# Mutating a minibinder against a bacterial repressor

The starting design is a helical, 86-residue minibinder that rests its third, fourth and fifth helices against a mostly helical surface of the metal/formaldehyde-sensitive transcriptional repressor from an Acidobacteriota bacterium.

Target sequence: MSHIAGAQKELIARINRIQGQLDGIREAVQEGEECGSLLQQVAACRGAINGLMAEIIEREIRFHVLPADARANSPEAQAANEVVDYVRRYIK

Starting design: SDEALEQLREVAEAEGQEEMLRLADELEAVKDSSPEAKNRVLRKMVKAIGESPDLLTRVVNLIIDAPPEVGRQYLLVMAEVIRASQ

Predicted starting complex, target first:
């Protein structure tokens, strides 16, 4: 129960940061900022979006797929850790 | 399992992933062989998934969208394949 409310709060905070990054990109375009600097800002925003996506996937695996009483050393919990680490490495 | 393989094949067809379809055929051909032979093919599949961001997303959705008990089976299989790839 409380982790669901906390999960929303953390996800919304990430979304708010991404919105701020997009606002900065819009301003940079309006001011004619150089292409290299603009691309770096876009790449950073893409990374933040990838981080949001990875966070959502981790929460779904941990709180939907794993049993609620899964022990940290259970085969399922260890598999979740390994798959989540793989996702974070390869989501681009 | 046969169901997991069929689902992965359907994802590969939807994504137009020719290499993944070839690997699914190879896995079917060795499904009753030694664990080492199966693991070799599964390692290639994990590598192919990691090289295609769209395919990775679809495979993860397969785990998440399944009923929890089925999703746990898929999760355990994927973790074993990742271990075999290292």
């Amino acid at each position: 129960m409380s982790h669901i409310a906390g999960a929303q709060k953390e996800l919304i905070a990430r979304i708010n940061r991404i919105q701020g990054q997009l606002d900065g990109i819009r301003e940079a375009v309006q001011e004619g900022e150089e292409c290299g600097s603009l691309l770096q800002q876009v790449a950073a925003c893409r990374g933040a979006i990838n981080g949001l996506m990875a966070e959502i996937i981790e929460r779904e695996i941990r709180f939907h797929v794993l049993p609620a009483d899964a022990r940290a050393n259970s085969p399922e919990a260890q598999a979740a850790n390994e798959v989540v680490d793989y996702v974070r490495r390869y989501i681009k | 399992s046969d169901e997991a393989l069929e689902q992965l094949r359907e994802v590969a067809e939807a994504e137009g992933q020719e290499e993944m379809l070839r690997l699914a055929d190879e896995l079917e051909a060795v499904k009753d062989s030694s664990p080492e032979a199966k693991n070799r093919v599964l390692r290639k599949m994990v590598k192919a998934i990691g090289e295609s961001p769209d395919l990775l997303t679809r495979v993860v959705n397969l785990i998440i969208d399944a009923p929890p008990e089925v999703g746990r089976q898929y999760l355990l299989v994927m973790a074993e394949v990742i271990r075999a790839s290292q």

The binder's Leu75 sits among target Ile61, Ala79, Ala80 and Val83, while the backbones of its Val46 and Gly50 hydrogen-bond to target Tyr86. Binder Arg72 reaches the backbone of target Val65, and binder Arg83 forms a salt bridge with target Glu82.

All structures and binding effects here are computed, with none tested by experiment. Each design is made from, and compared with, the best so far, called the reference. Mutations are always in the binder.

## Met49, Gly72 and Ser79

Should I prioritize methionine in place of Ile49, glycine in place of Arg72 and serine in place of Ala79? No, predicted binding falls sharply.

In the reference, Ile49 grazes target Tyr86, Arg72 holds target Val65 and Pro67, and Ala79 meets the target's own Ala79. The mutant has no reliable placement. Glycine removes arginine's reach and may loosen the helix, but its share of the loss is unknown.

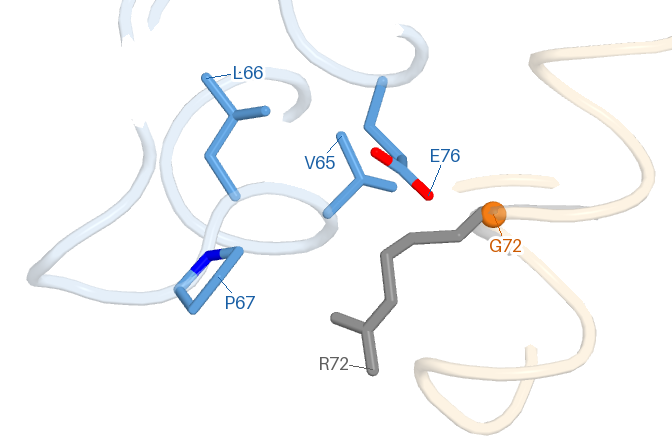
Glycine in place of binder Arg72 near target Val65 and Pro67, with the old side chain gray, the new residue orange and target residues blue. Dashes in these pictures mark polar contacts in a single prediction; only those that persist from model to model count as bonds in the text.

## Leu46, Ser79 and Leu82

Should leucine in place of Val46, serine in place of Ala79 and leucine in place of Ile82 be avoided? Yes, together they lower modeled binding greatly.

Val46 and Ile82 both lie against target Tyr86, and binder Ala79 faces target Ala79. No convincing complex emerges afterward. Reshaped packing or a hydroxyl at a nonpolar contact could be responsible.

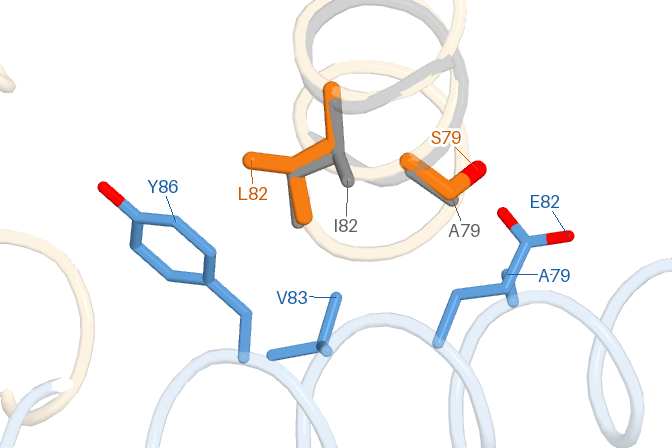
Leucine in place of Ile82 and serine in place of Ala79, beside target Ala79, Val83 and Tyr86.

## Phe75

Does phenylalanine in place of Leu75 reduce affinity? Yes, the predicted reduction is large.

Leucine nestles among target Ile61, Ala79, Ala80 and Val83. With phenylalanine the binder cannot be placed confidently, suggesting that this hydrophobic hollow cannot accommodate a rigid ring.

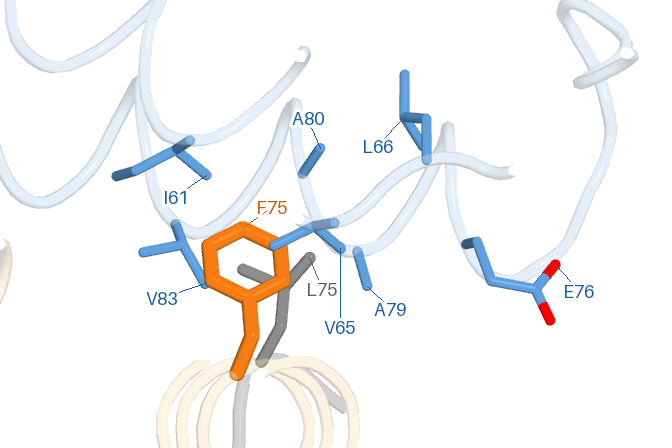
Phenylalanine in place of Leu75, among target Ile61, Ala79, Ala80 and Val83.

## Leu49

Might leucine in place of Ile49 make a weaker binder? Yes, it is predicted to be weaker.

Both residues only brush target Tyr86, so the contacts do not explain the loss.

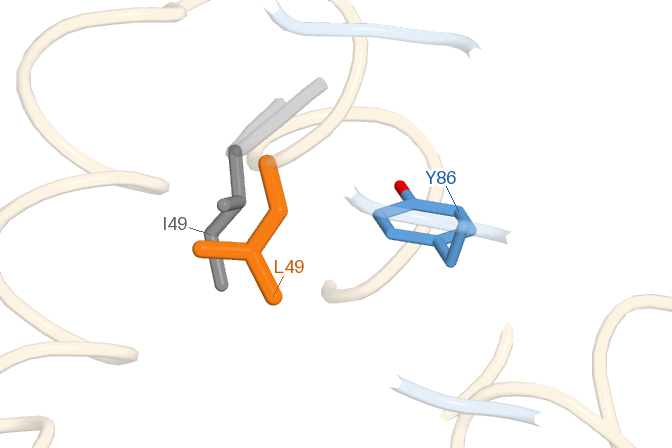
Leucine in place of Ile49, beside target Tyr86.

## Val48, Ala60 and Ser77

Should I prioritize valine in place of Ala48, alanine in place of Val60 and serine in place of Val77? Yes, computed binding rises, and all three enter the new reference.

Ala60 keeps valine's contact with target Ile57, while positions 48 and 77 have no consistent target contact before or after. The binder's helices may settle together differently, but no single mutation can take the credit.

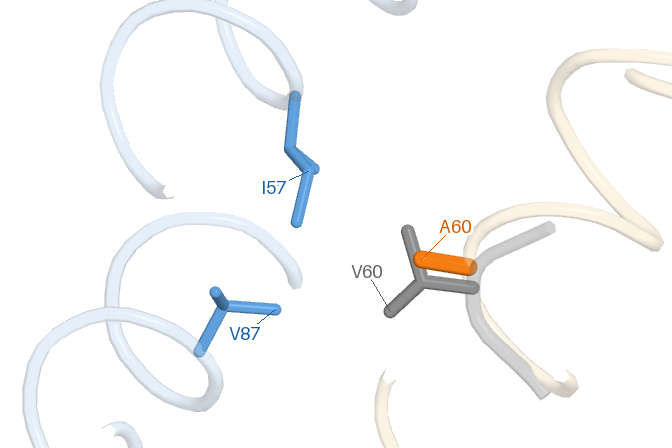
Alanine in place of Val60, near target Ile57 and Val87.

## His79

Should histidine in place of Ala79 be avoided? Yes, predicted binding drops.

Alanine touches only target Ala79. Histidine also reaches target Gln78 and hydrogen-bonds to target Glu82, but binder Glu51 loses its contact with target Tyr90. The larger residue may shift the binder, costing more than its new contacts repay.

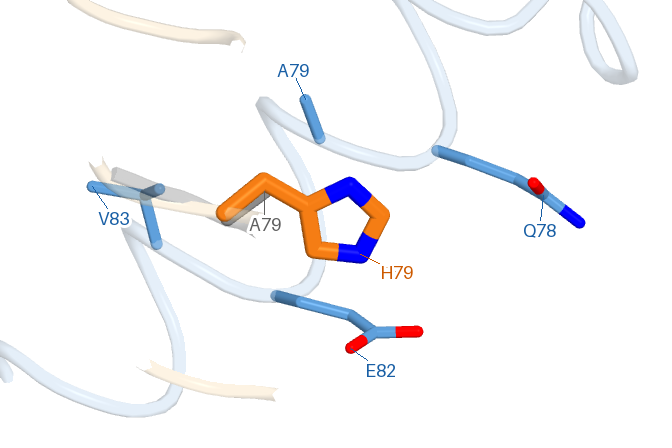
Histidine in place of Ala79, against target Gln78, Ala79 and Glu82.

## Tyr57, Ser60 and Tyr83

Do tyrosine in place of Thr57, serine in place of Ala60 and tyrosine in place of Arg83 reduce affinity? Yes, modeled affinity falls steeply.

The original residues meet target Met53, Ile57 and Glu82, respectively, and the new contacts are uncertain. Tyr83 cannot preserve the salt bridge, though bulk at 57 or polarity at 60 may also hurt.

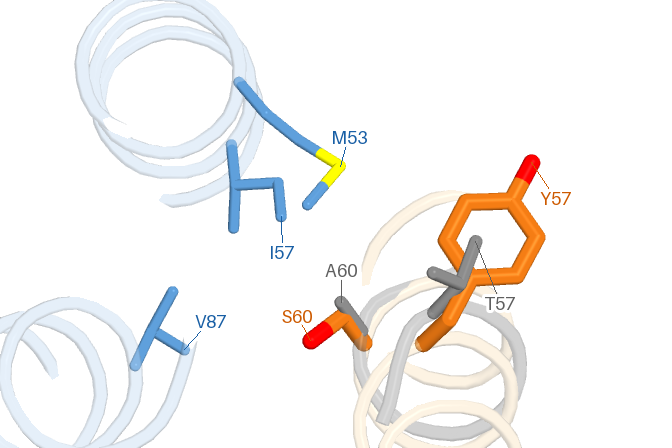
Serine in place of Ala60 and tyrosine in place of Thr57, near target Met53 and Ile57.

## Met64, Ser68 and Val72

Might methionine in place of Ile64, serine in place of Pro68 and valine in place of Arg72 weaken the binder? Yes, it is expected to be much weaker.

Ile64 lies against target Ile57 and Glu60, Pro68 skims target His64, and Arg72 hydrogen-bonds to target Val65. No dependable arrangement follows. Valine's side chain cannot make that bond, which is one possible cause.

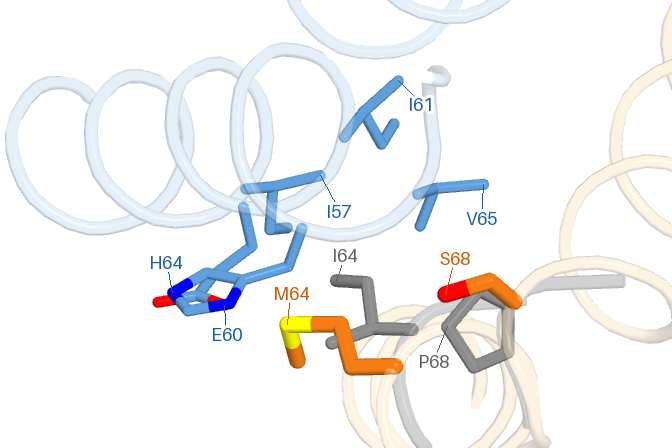
Methionine in place of Ile64 and serine in place of Pro68, near target Ile57, Glu60 and His64.

## Glu14

Should I prioritize glutamate in place of Ala14? There is no particular reason to, as predicted binding is about the same.

Neither residue engages the target steadily from the first helix. The reference keeps alanine.

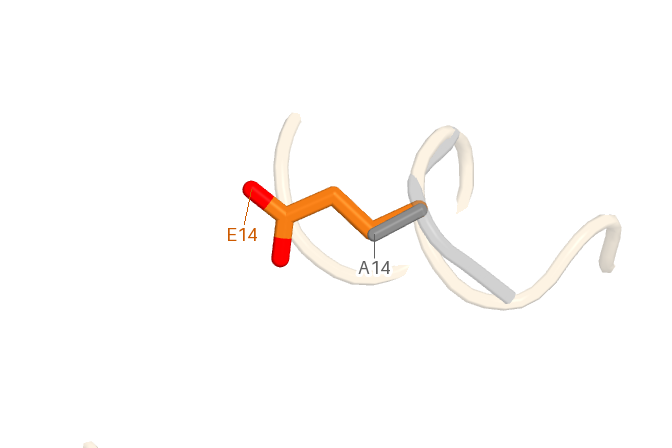
Glutamate in place of Ala14, with no target residue near enough to draw.

## Val60

Should valine in place of Ala60 be avoided? Not necessarily, since it is roughly neutral for modeled binding.

Both residues rest on target Ile57, although with valine binder Leu56 loses its contact with target Tyr90. This reversal suggests that the earlier gain owes more to Val48, Ser77 or both. Ala60 stays.

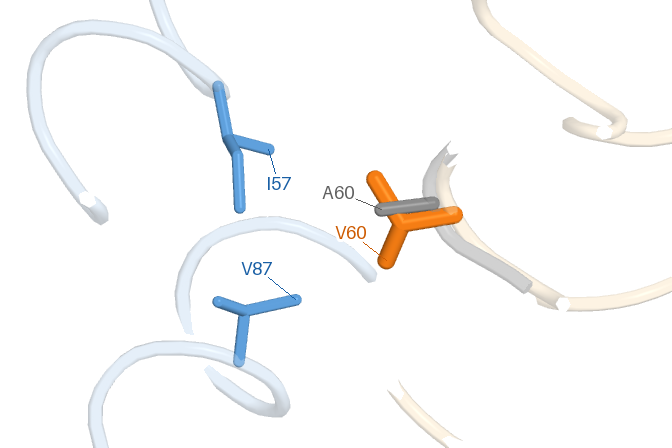
Valine in place of Ala60, near target Ile57 and Val87.

## Val79

Does valine in place of Ala79 reduce affinity? Yes, computed affinity drops sharply.

Alanine fits against target Ala79, whereas valine yields no trustworthy complex. The helices probably approach too closely for a side chain that branches next to the backbone. Histidine branches farther out, which may explain its smaller penalty.

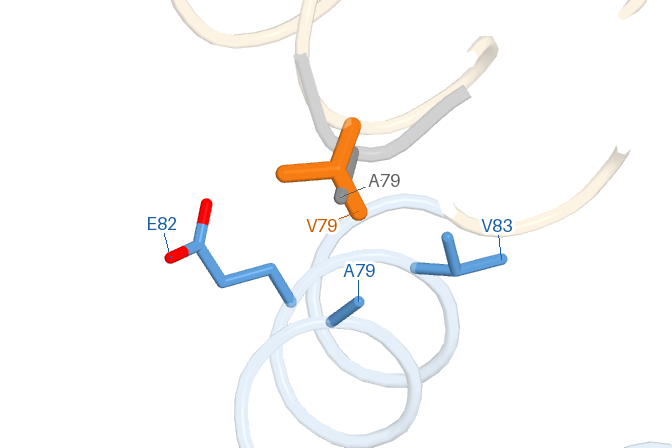
Valine in place of Ala79, facing target Ala79, Glu82 and Val83.

## Lys72

Might lysine in place of Arg72 make a weaker binder? Yes, the prediction is a weaker one.

Lysine trades arginine's contacts with target Val65 and Pro67 for a salt bridge to target Glu76. Binder Ala66 gains a backbone hydrogen bond to target His64, but binder Ile63 leaves target Val65. Positive charge alone seems insufficient, and arginine's flat, hydrogen-bonding tip may suit this site better.

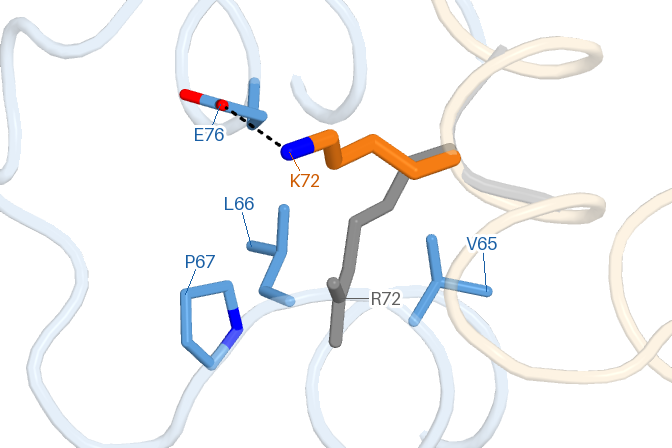
Lysine in place of Arg72, near target Val65, Pro67 and Glu76.

## Ala75, Val79 and Met83

Should I prioritize alanine in place of Leu75, valine in place of Ala79 and methionine in place of Arg83? No, expected binding falls a long way.

The mutant's position on the target is unresolved. Val79 is already costly alone. Ala75 may also underfill the hollow beside target Ile61, and Met83 has no charge to pair with target Glu82.

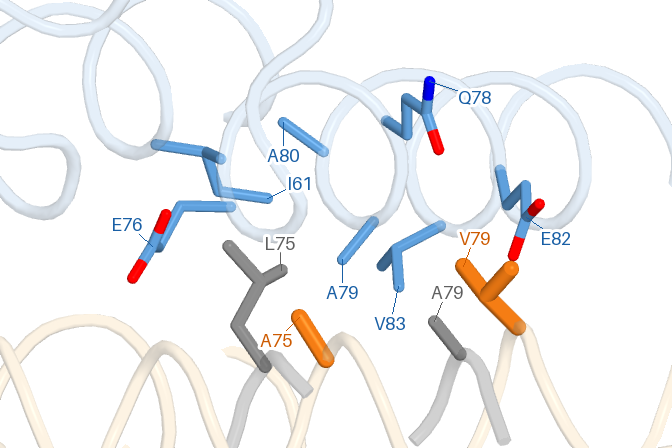
Alanine in place of Leu75 and valine in place of Ala79, overlaid on the reference pose near target Ile61, Ala79 and Val83.

## Gly60, Val79 and Arg86

Should glycine in place of Ala60, valine in place of Ala79 and arginine in place of Gln86 be avoided? Yes, this set lowers predicted binding severely.

Ala60 normally touches target Ile57, while Gln86 has no regular partner on the target. The mutant does not dock convincingly, and valine opposite target Ala79 could account for that by itself.

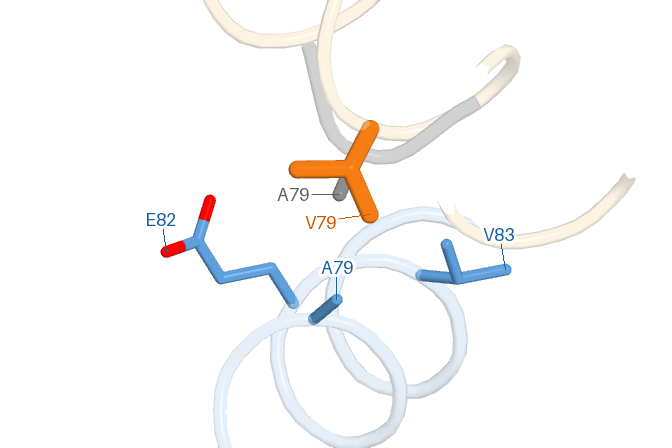
Valine in place of Ala79, beside target Ala79, Glu82 and Val83.

## Met47, Phe60 and Ile75

Do methionine in place of Lys47, phenylalanine in place of Ala60 and isoleucine in place of Leu75 reduce affinity? Yes, the modeled loss is large.

Lys47 only grazes target Tyr90, and the mutant's contacts cannot be read reliably. Phe60 might crowd target Ile57, or isoleucine's branching might fit poorly where leucine meets target Ile61 and Val83.

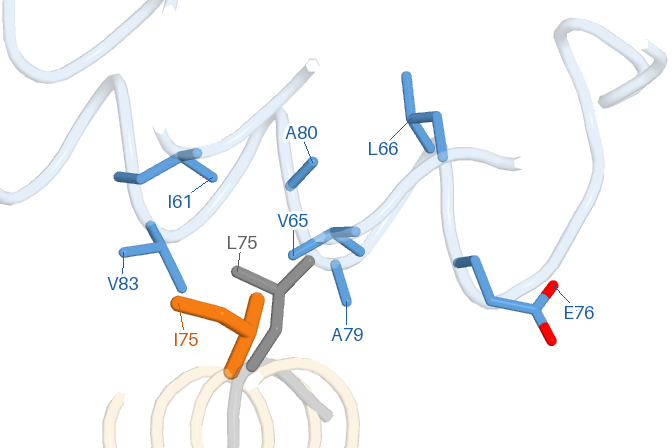
Isoleucine in place of Leu75, among target Ile61, Ala79, Ala80 and Val83.

## Asn50, Gly51 and Ala76

Might asparagine in place of Gly50, glycine in place of Glu51 and alanine in place of Leu76 weaken the binder? Yes, it is predicted to be far weaker.

Binder positions 46 and 50 lose their backbone hydrogen bonds to target Tyr86. Packing on target Tyr90 fades at position 51, and position 76 gives up target Pro75 for a faint touch on target Ala79. A new contact between binder Leu56 and target Val87 apparently cannot compensate.

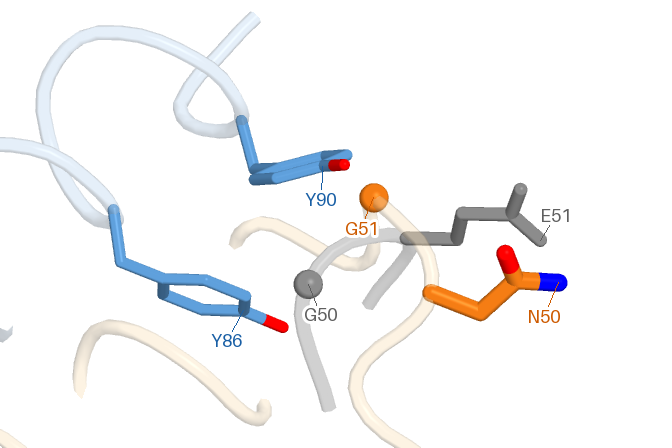
Asparagine in place of Gly50 and glycine in place of Glu51, beside target Tyr86 and Tyr90.

## Ile4

Should I prioritize isoleucine in place of Ala4? Yes, predicted binding rises, and Ile4 joins the reference.

Neither residue has a lasting contact with the target, so the contacts leave the gain unexplained. Better packing within the binder is one possibility.

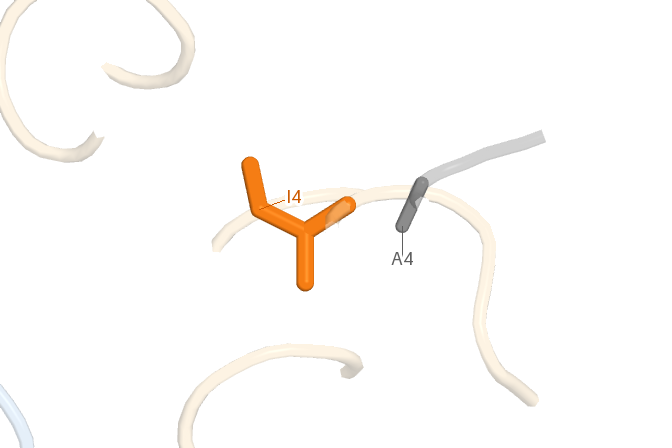
Isoleucine in place of Ala4, with no target residue near enough to draw.

## Phe49, Ser71 and Leu83

Should phenylalanine in place of Ile49, serine in place of Gly71 and leucine in place of Arg83 be avoided? Yes, together they cut computed binding heavily.

In this reference, Ile49 presses on target Tyr86 and Gly71 skims target Val65. The mutant has no clear binding mode. Added bulk at either site could contribute, as could losing Arg83's salt bridge to target Glu82.

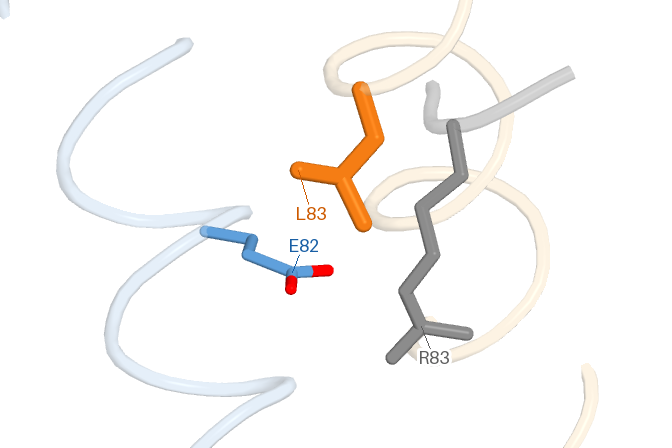
Leucine in place of Arg83, overlaid on the reference pose beside target Glu82.

## Leu46, Asp51 and Leu83

Do leucine in place of Val46, aspartate in place of Glu51 and leucine in place of Arg83 reduce affinity? Yes, expected affinity is far lower.

The original residues engage target Tyr86, Tyr90 and Glu82, respectively, and no credible pose remains. Leu83 again removes a charge, but a larger residue at 46 or a shorter one at 51 may also disturb packing.

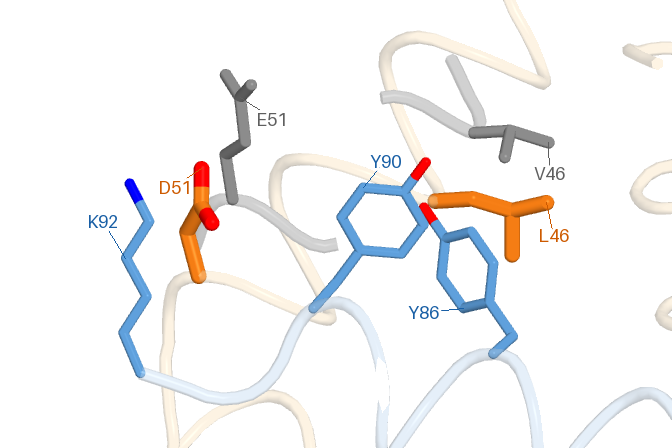
Leucine in place of Val46 and aspartate in place of Glu51, near target Tyr86 and Tyr90.

## What the predictions favor

The best design carries isoleucine in place of Ala4, valine in place of Ala48, alanine in place of Val60 and serine in place of Val77. Its interface is modeled confidently, and its predicted binding is far better than the starting design's.

Final design: SDEILEQLREVAEAEGQEEMLRLADELEAVKDSSPEAKNRVLRKMVKVIGESPDLLTRVANLIIDAPPEVGRQYLLSMAEVIRASQ

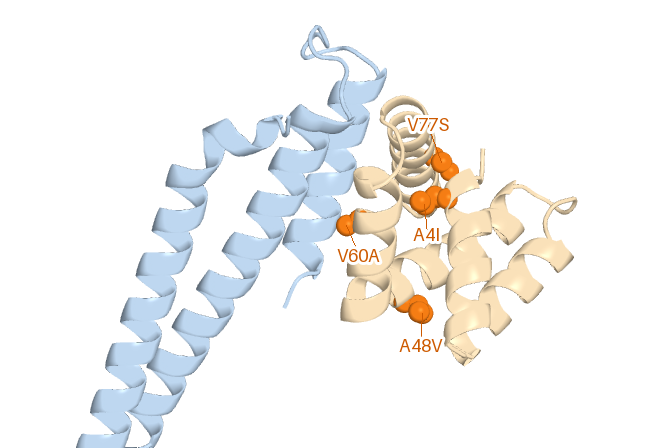
The final complex, with the target pale blue, the binder pale orange and side chains that differ from the start as orange spheres.

The predictions favor a binder with leucine at 75 for the target's hydrophobic hollow, a small alanine at 79 where the helices meet, and arginine at 72 for the backbone of target Val65. They prefer isoleucine to leucine at binder position 49, and accept alanine or valine at 60.

Combined mutations give less direct support for keeping binder Val46, Gly50, Glu51 and Ile82 around target Tyr86 and Tyr90, and binder Arg83 opposite target Glu82.

In the binder, the predictions argue against phenylalanine at 75, valine or histidine at 79, and lysine at 72. They favor preserving the close-fitting interface, since the computed gains appear to come from positions outside it.